The starting design was a 72-residue minibinder against an SCP2 domain-containing protein from Neobacillus massiliamazoniensis. All structures and binding outcomes described here were predicted by computation, not measured.

Target: MDEAVQTFINELKGREDLLQLVTNTEFQLSFFCGNQIFRMAFQNGDVFLLYEEDELLMNNKISGKQKELEELLEGKETLRSLMRKKQLMVSAPFRTILLLESIFYLTKASGSLREII

Starting design: MSELERLFEEAFEEYRENEEEEEEEEEEEEEESIYSALKSLFLEQVKNNPGLSKESVKAMIKIYISFYKDLQ

The binder sat on the target through its second and third helices. From helix 3, M60, I63, Y64 and F67 lay along a largely nonpolar target surface that included L21, F94, L98 and Y105, while D70 formed salt bridges with target R80 and R84. From helix 2, L38 and L41 rested against target F94 and R95. Binder Q45 and N49 hydrogen-bonded to the backbone of target R95 and D17, respectively.

## Variant 1

N18K with F67Y scored above the starting design and became the working design. Binder Y67 kept the phenylalanine's packing against target R80, F94, I97, L98 and E101, and added a hydrogen bond to E101. Position 18, in helix 1, had no lasting contact either way, so the new hydroxyl was the likelier, though unproven, contributor.

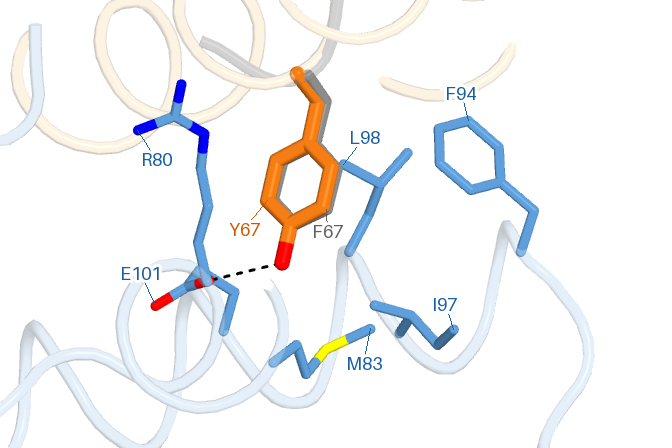
F67Y beside target R80, F94, L98 and E101, with the old side chain gray, the new one orange and target residues blue. Here and below, any dashes link polar atoms that lie close in one sampled model; the text goes by what most predictions agree on, which may be fewer bonds.

## Variant 2

I63H with Y67F scored far below the working design and could not be placed reliably. Polar histidine replaced a helix 3 isoleucine nestled against target E101, S102, Y105 and I116. Since the starting design had accommodated F67, the histidine was the stronger suspect.

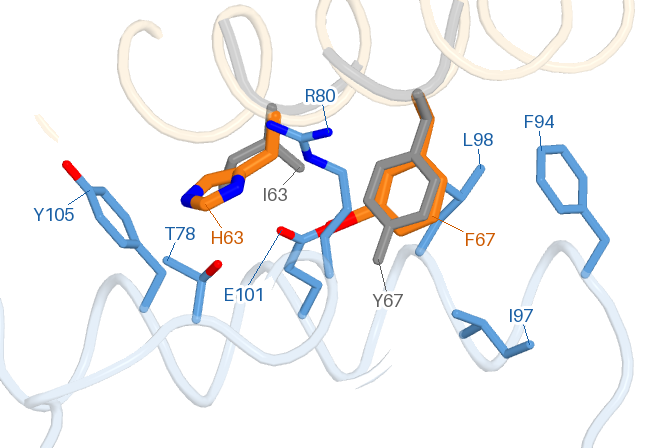
Y67F and I63H with target R80, F94, E101 and Y105.

## Variant 3

The calculation strongly disfavored N49F, I63A and Y67E together. No dependable binding mode emerged. Alanine removed most of the packing bulk at binder position 63, glutamate brought a negative charge where Y67 had met target E101, and phenylalanine replaced the loop asparagine bonded to target D17.

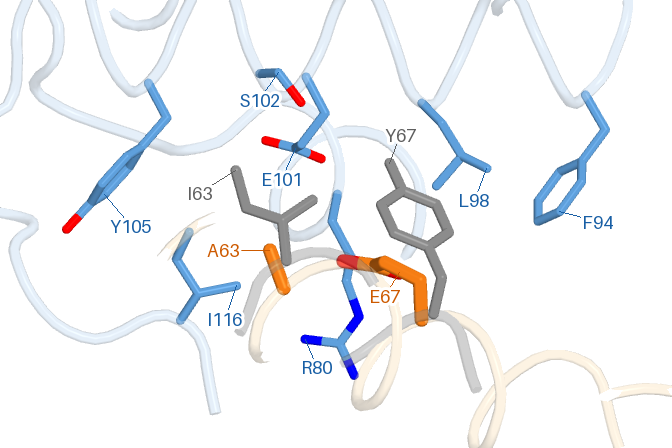
Y67E and I63A overlaid on the earlier pose, near target F94, E101 and Y105.

## Variant 4

L41K, Q45K, G51D and I63L scored far below the working design, leaving the binder's placement uncertain. Both new lysines occupied helix 2 sites that had touched target R95, making charge repulsion plausible, although the loop and helix 3 swaps could also have contributed.

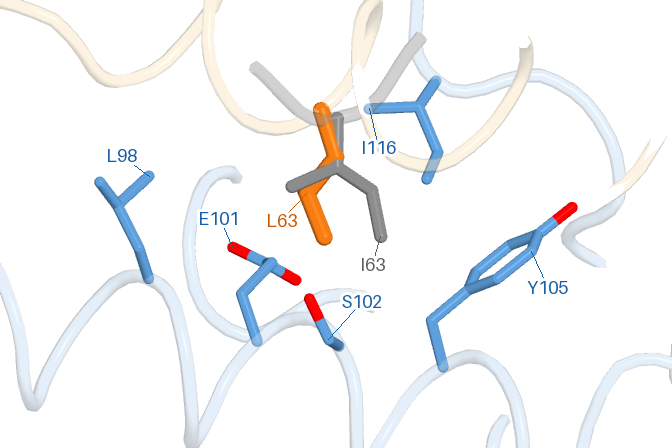
I63L superimposed on the earlier pose, with target E101, S102 and Y105.

## Variant 5

M60Y with S66W was heavily disfavored by the calculation. In helix 3, Y60 retained target L21 and S102 but lost L106, as did binder S56. W66 spread over target T78, R80, E101 and Y105, yet the backbone hydrogen bond to R80 disappeared. The bulky rings may have unseated the helix.

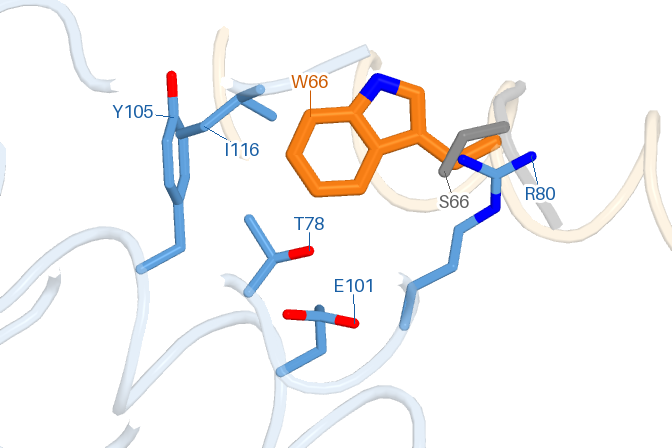
S66W beside target T78, R80, E101 and Y105.

## Variant 6

Combining L41F, N49Y, L52K and I65F gave a design that scored far below the working one. It had no convincing pose. Binder L41 had touched target R95, N49 had bonded to target D17, and L52 had grazed target L18 and L21, whose nonpolar side chains might suit lysine poorly. Binder I65 had made no steady contact.

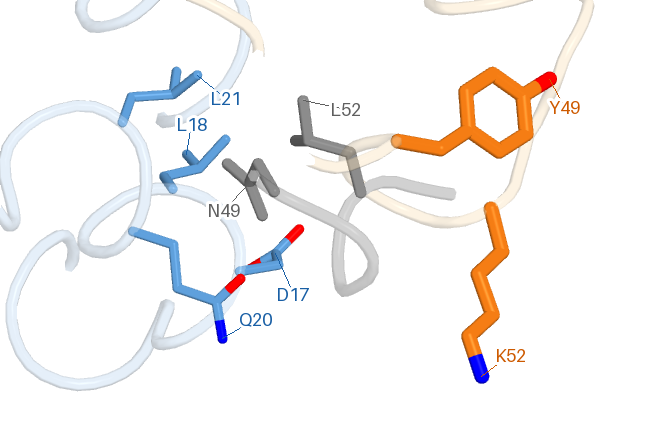
N49Y and L52K laid over the earlier pose, near target D17, L18, Q20 and L21.

## Variant 7

L41A, Y64S, S66Q and K69L were strongly disfavored as a set. Binder A41 still touched target R95, but S64 lost the tyrosine's contact with target L98, and position 66 lost its backbone bond to target R80. Binder L69 stayed clear. Fresh contacts elsewhere, including binder S40 to target R95, apparently did not compensate.

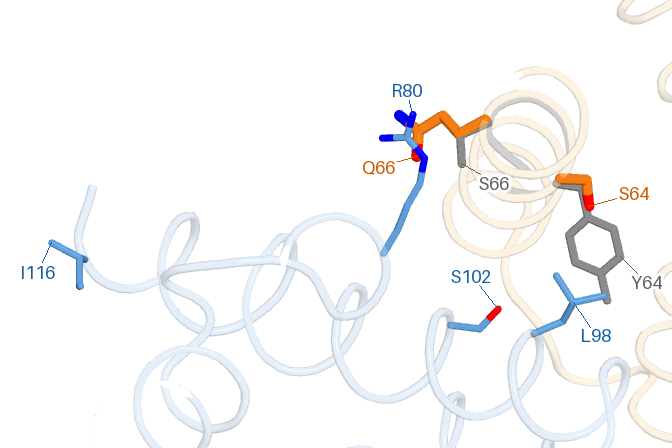
S66Q and Y64S with target R80, L98 and S102.

## Variant 8

A59I, I63V, S66Y and K69N, all in helix 3, scored well below the working design. I59 gained target L106 and Y66 hydrogen-bonded to target T78, while N69 made no lasting contact. However, the shorter V63 lost target S102 and I116, and the backbone bond to target R80 vanished, suggesting a poorer central fit.

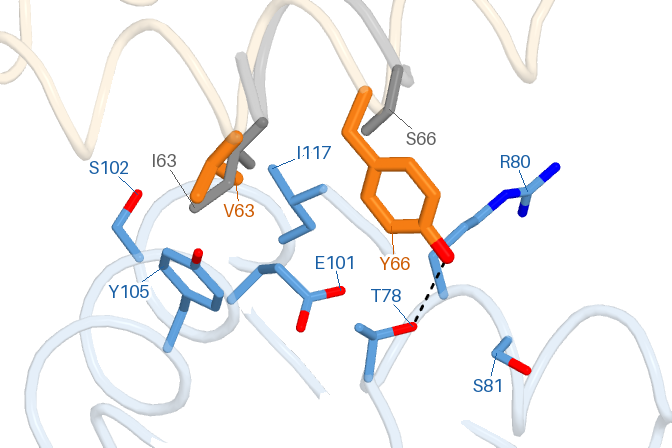
S66Y and I63V among target T78, R80, S102 and Y105.

## Variant 9

The calculation strongly disfavored S56K with I63L, and gave no trustworthy pose. Lysine introduced a charge where the binder's serine had touched nonpolar target L106, and leucine shifted the branching at position 63. Either could have disturbed helix 3.

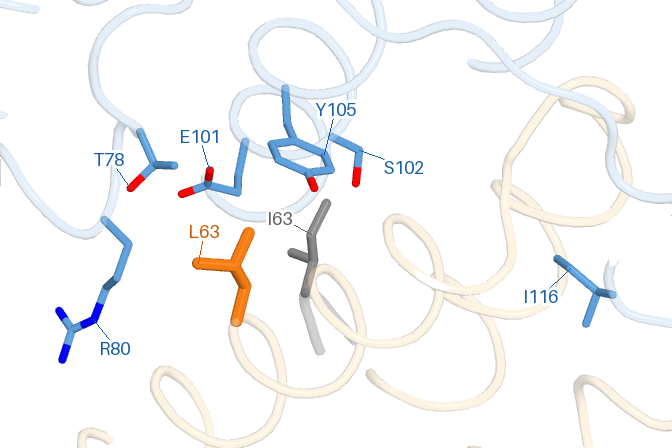
I63L near target E101, S102, Y105 and I116.

## Variant 10

I63L paired with L71F scored far below the working design. Binder F71 lay against target F94, as the leucine had. L63 kept target E101 and Y105 but lost S102 and I116, hinting that side-chain shape mattered here as well as hydrophobicity.

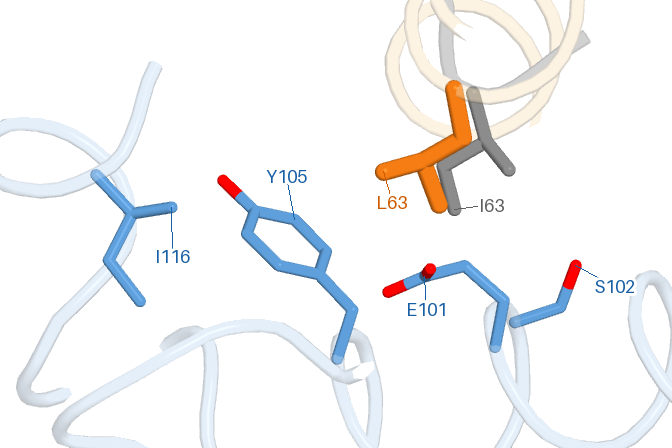
I63L with target E101, S102, Y105 and I116.

## Variant 11

L38F with I63W was heavily disfavored, and its placement was unreliable. Both swaps enlarged binder side chains already touching the target, L38 at F94 and I63 around S102 and Y105, so crowding was a possible cause.

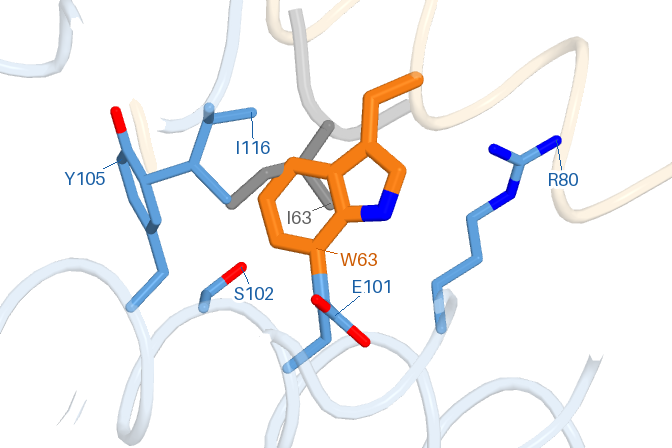
I63W beside target E101, S102 and Y105.

## Variant 12

L38N and K62F together scored far below the working design. No firm pose was found. Asparagine put a polar amide where helix 2 had met the ring of target F94, and phenylalanine replaced a helix 3 lysine that only brushed target I116.

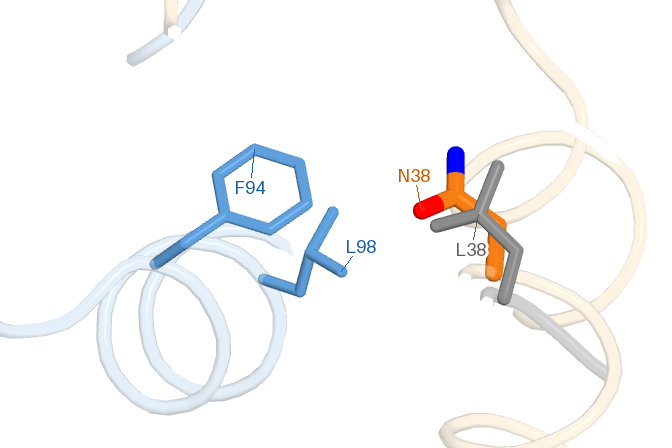
L38N next to target F94 and L98.

## Variant 13

E27T, E44D and I61A were favored by the calculation, and all were carried forward. In helix 2, D44 formed a salt bridge with target R95 that the longer glutamate had not, a plausible source of the gain. Binder positions 27 and 61 remained without steady contacts. Binder L41 picked up target L98, while Q45 and N49 traded their earlier hydrogen bonds for bonds to the backbone of target L21.

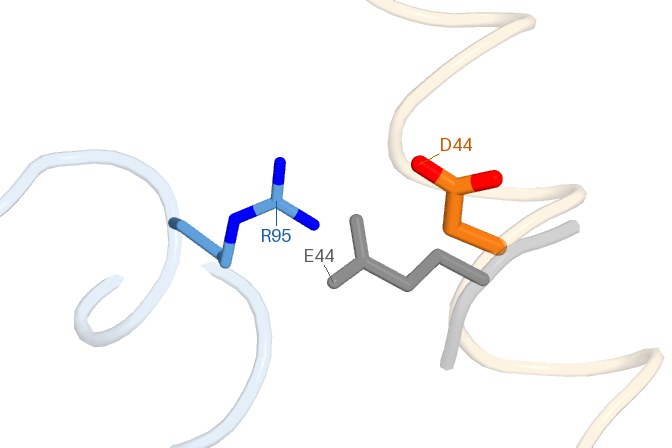
E44D beside target R95.

## Variant 14

Q45Y, Y64T, S66D and Y67F scored far below the new working design, with no credible pose. The swaps removed the binder glutamine bonded to target L21, the ring covering target L98 and the hydroxyl bonded to target E101. Even an aspartate placed near positive target R80 did not offset these changes.

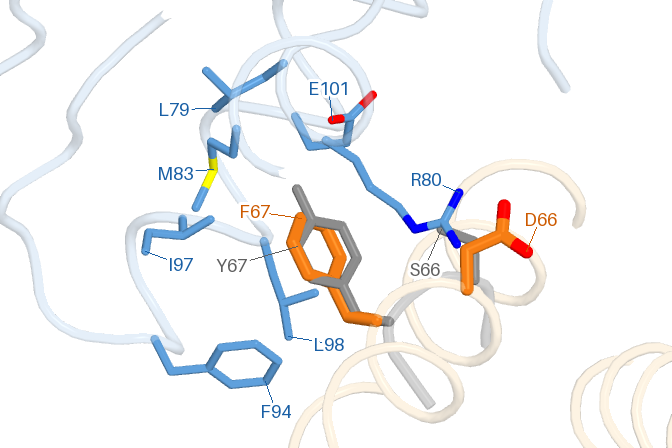
Y67F and S66D with target R80, F94, L98 and E101.

## Variant 15

The calculation strongly disfavored the combination of L41A, K62L and K69R. Binder A41 kept target R95 but no longer reached F94 or L98, and binder M60 lost target L106. L62 gained packing on target L113, I116 and I117, while R69, like the lysine, only skimmed target R80. The nonpolar contacts lost probably mattered more than those gained.

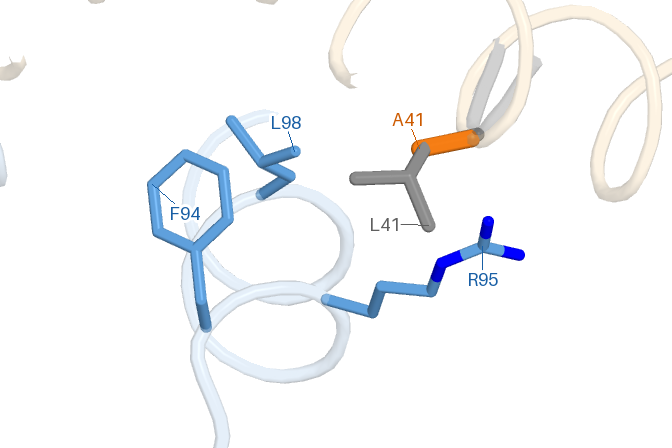
L41A near target F94, R95 and L98.

## Variant 16

E19H, Q45L, N49Q and S56L scored above the working design and replaced it. Binder L45 gave up a hydrogen bond but packed against target L21 and L99. At the start of helix 3, L56 extended the serine's contact with target L106 to D17 and L18. Q49 kept only target Q20, and H19 stayed off the interface. Binder I63 gained target L106 as M60 lost it and S102. Broader nonpolar coverage by the two leucines may have explained the gain.

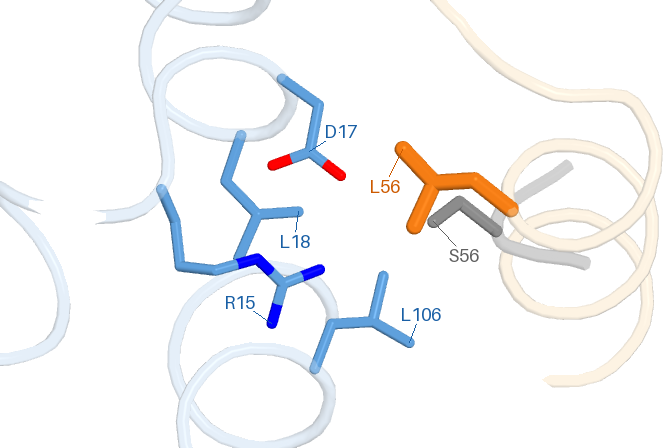
S56L with target R15, D17, L18 and L106.

## Variant 17

L45H, K62Q and L71P scored below the working design. Binder H45 left target L21 and L99 for R95, Q62 lost target I117, and P71 lost target F94. Proline may also have frayed the end of helix 3.

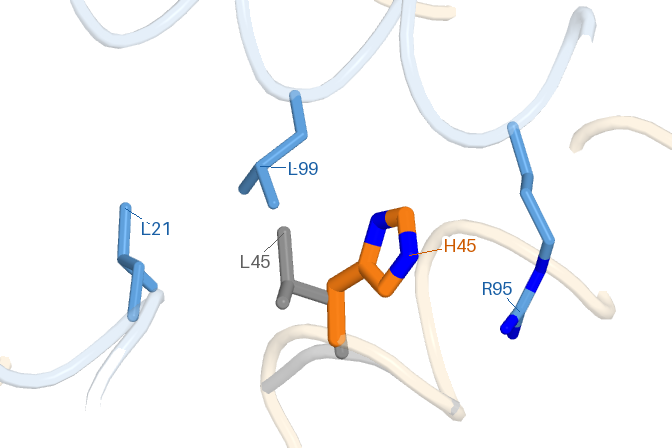
L45H among target L21, R95 and L99.

## What the predictions favored

Variant 16 was the best overall, scoring far above the starting design with a confidently modelled interface. It carried N18K, E19H, E27T, E44D, Q45L, N49Q, S56L, I61A and F67Y.

Final design: MSELERLFEEAFEEYREKHEEEEEEETEEEEESIYSALKSLFLDLVKNQPGLSKELVKAMAKIYISYYKDLQ

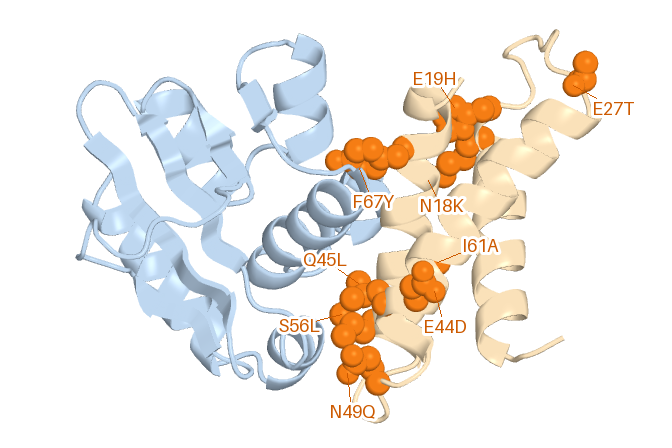
The final complex, with the target pale blue, the binder pale orange and side chains differing from the start as orange spheres.

No swap was tested alone, so these preferences were inferred. At the center, the predictions favored isoleucine at binder position 63, against target S102 and Y105, and tyrosine at 67, covering target F94 and L98 while bonding to E101. Around them, they favored binder leucines at 38, 41 and 71 on target F94, at 45 on target L21 and L99, and at 56 on target L18 and L106. Binder M60 and Y64 completed the nonpolar face. At the edges, binder D44 paired with target R95, and D70 with target R80 and R84.

The calculation disfavored every variant that replaced binder I63, even with leucine or valine, or replaced S66, whose backbone bonded to target R80. It also disfavored those that shrank L41 or Y64 or put lysine opposite target R95. Overall, the predictions favored a closely fitted nonpolar face bordered by aspartates, without added bulk along the middle of helix 3.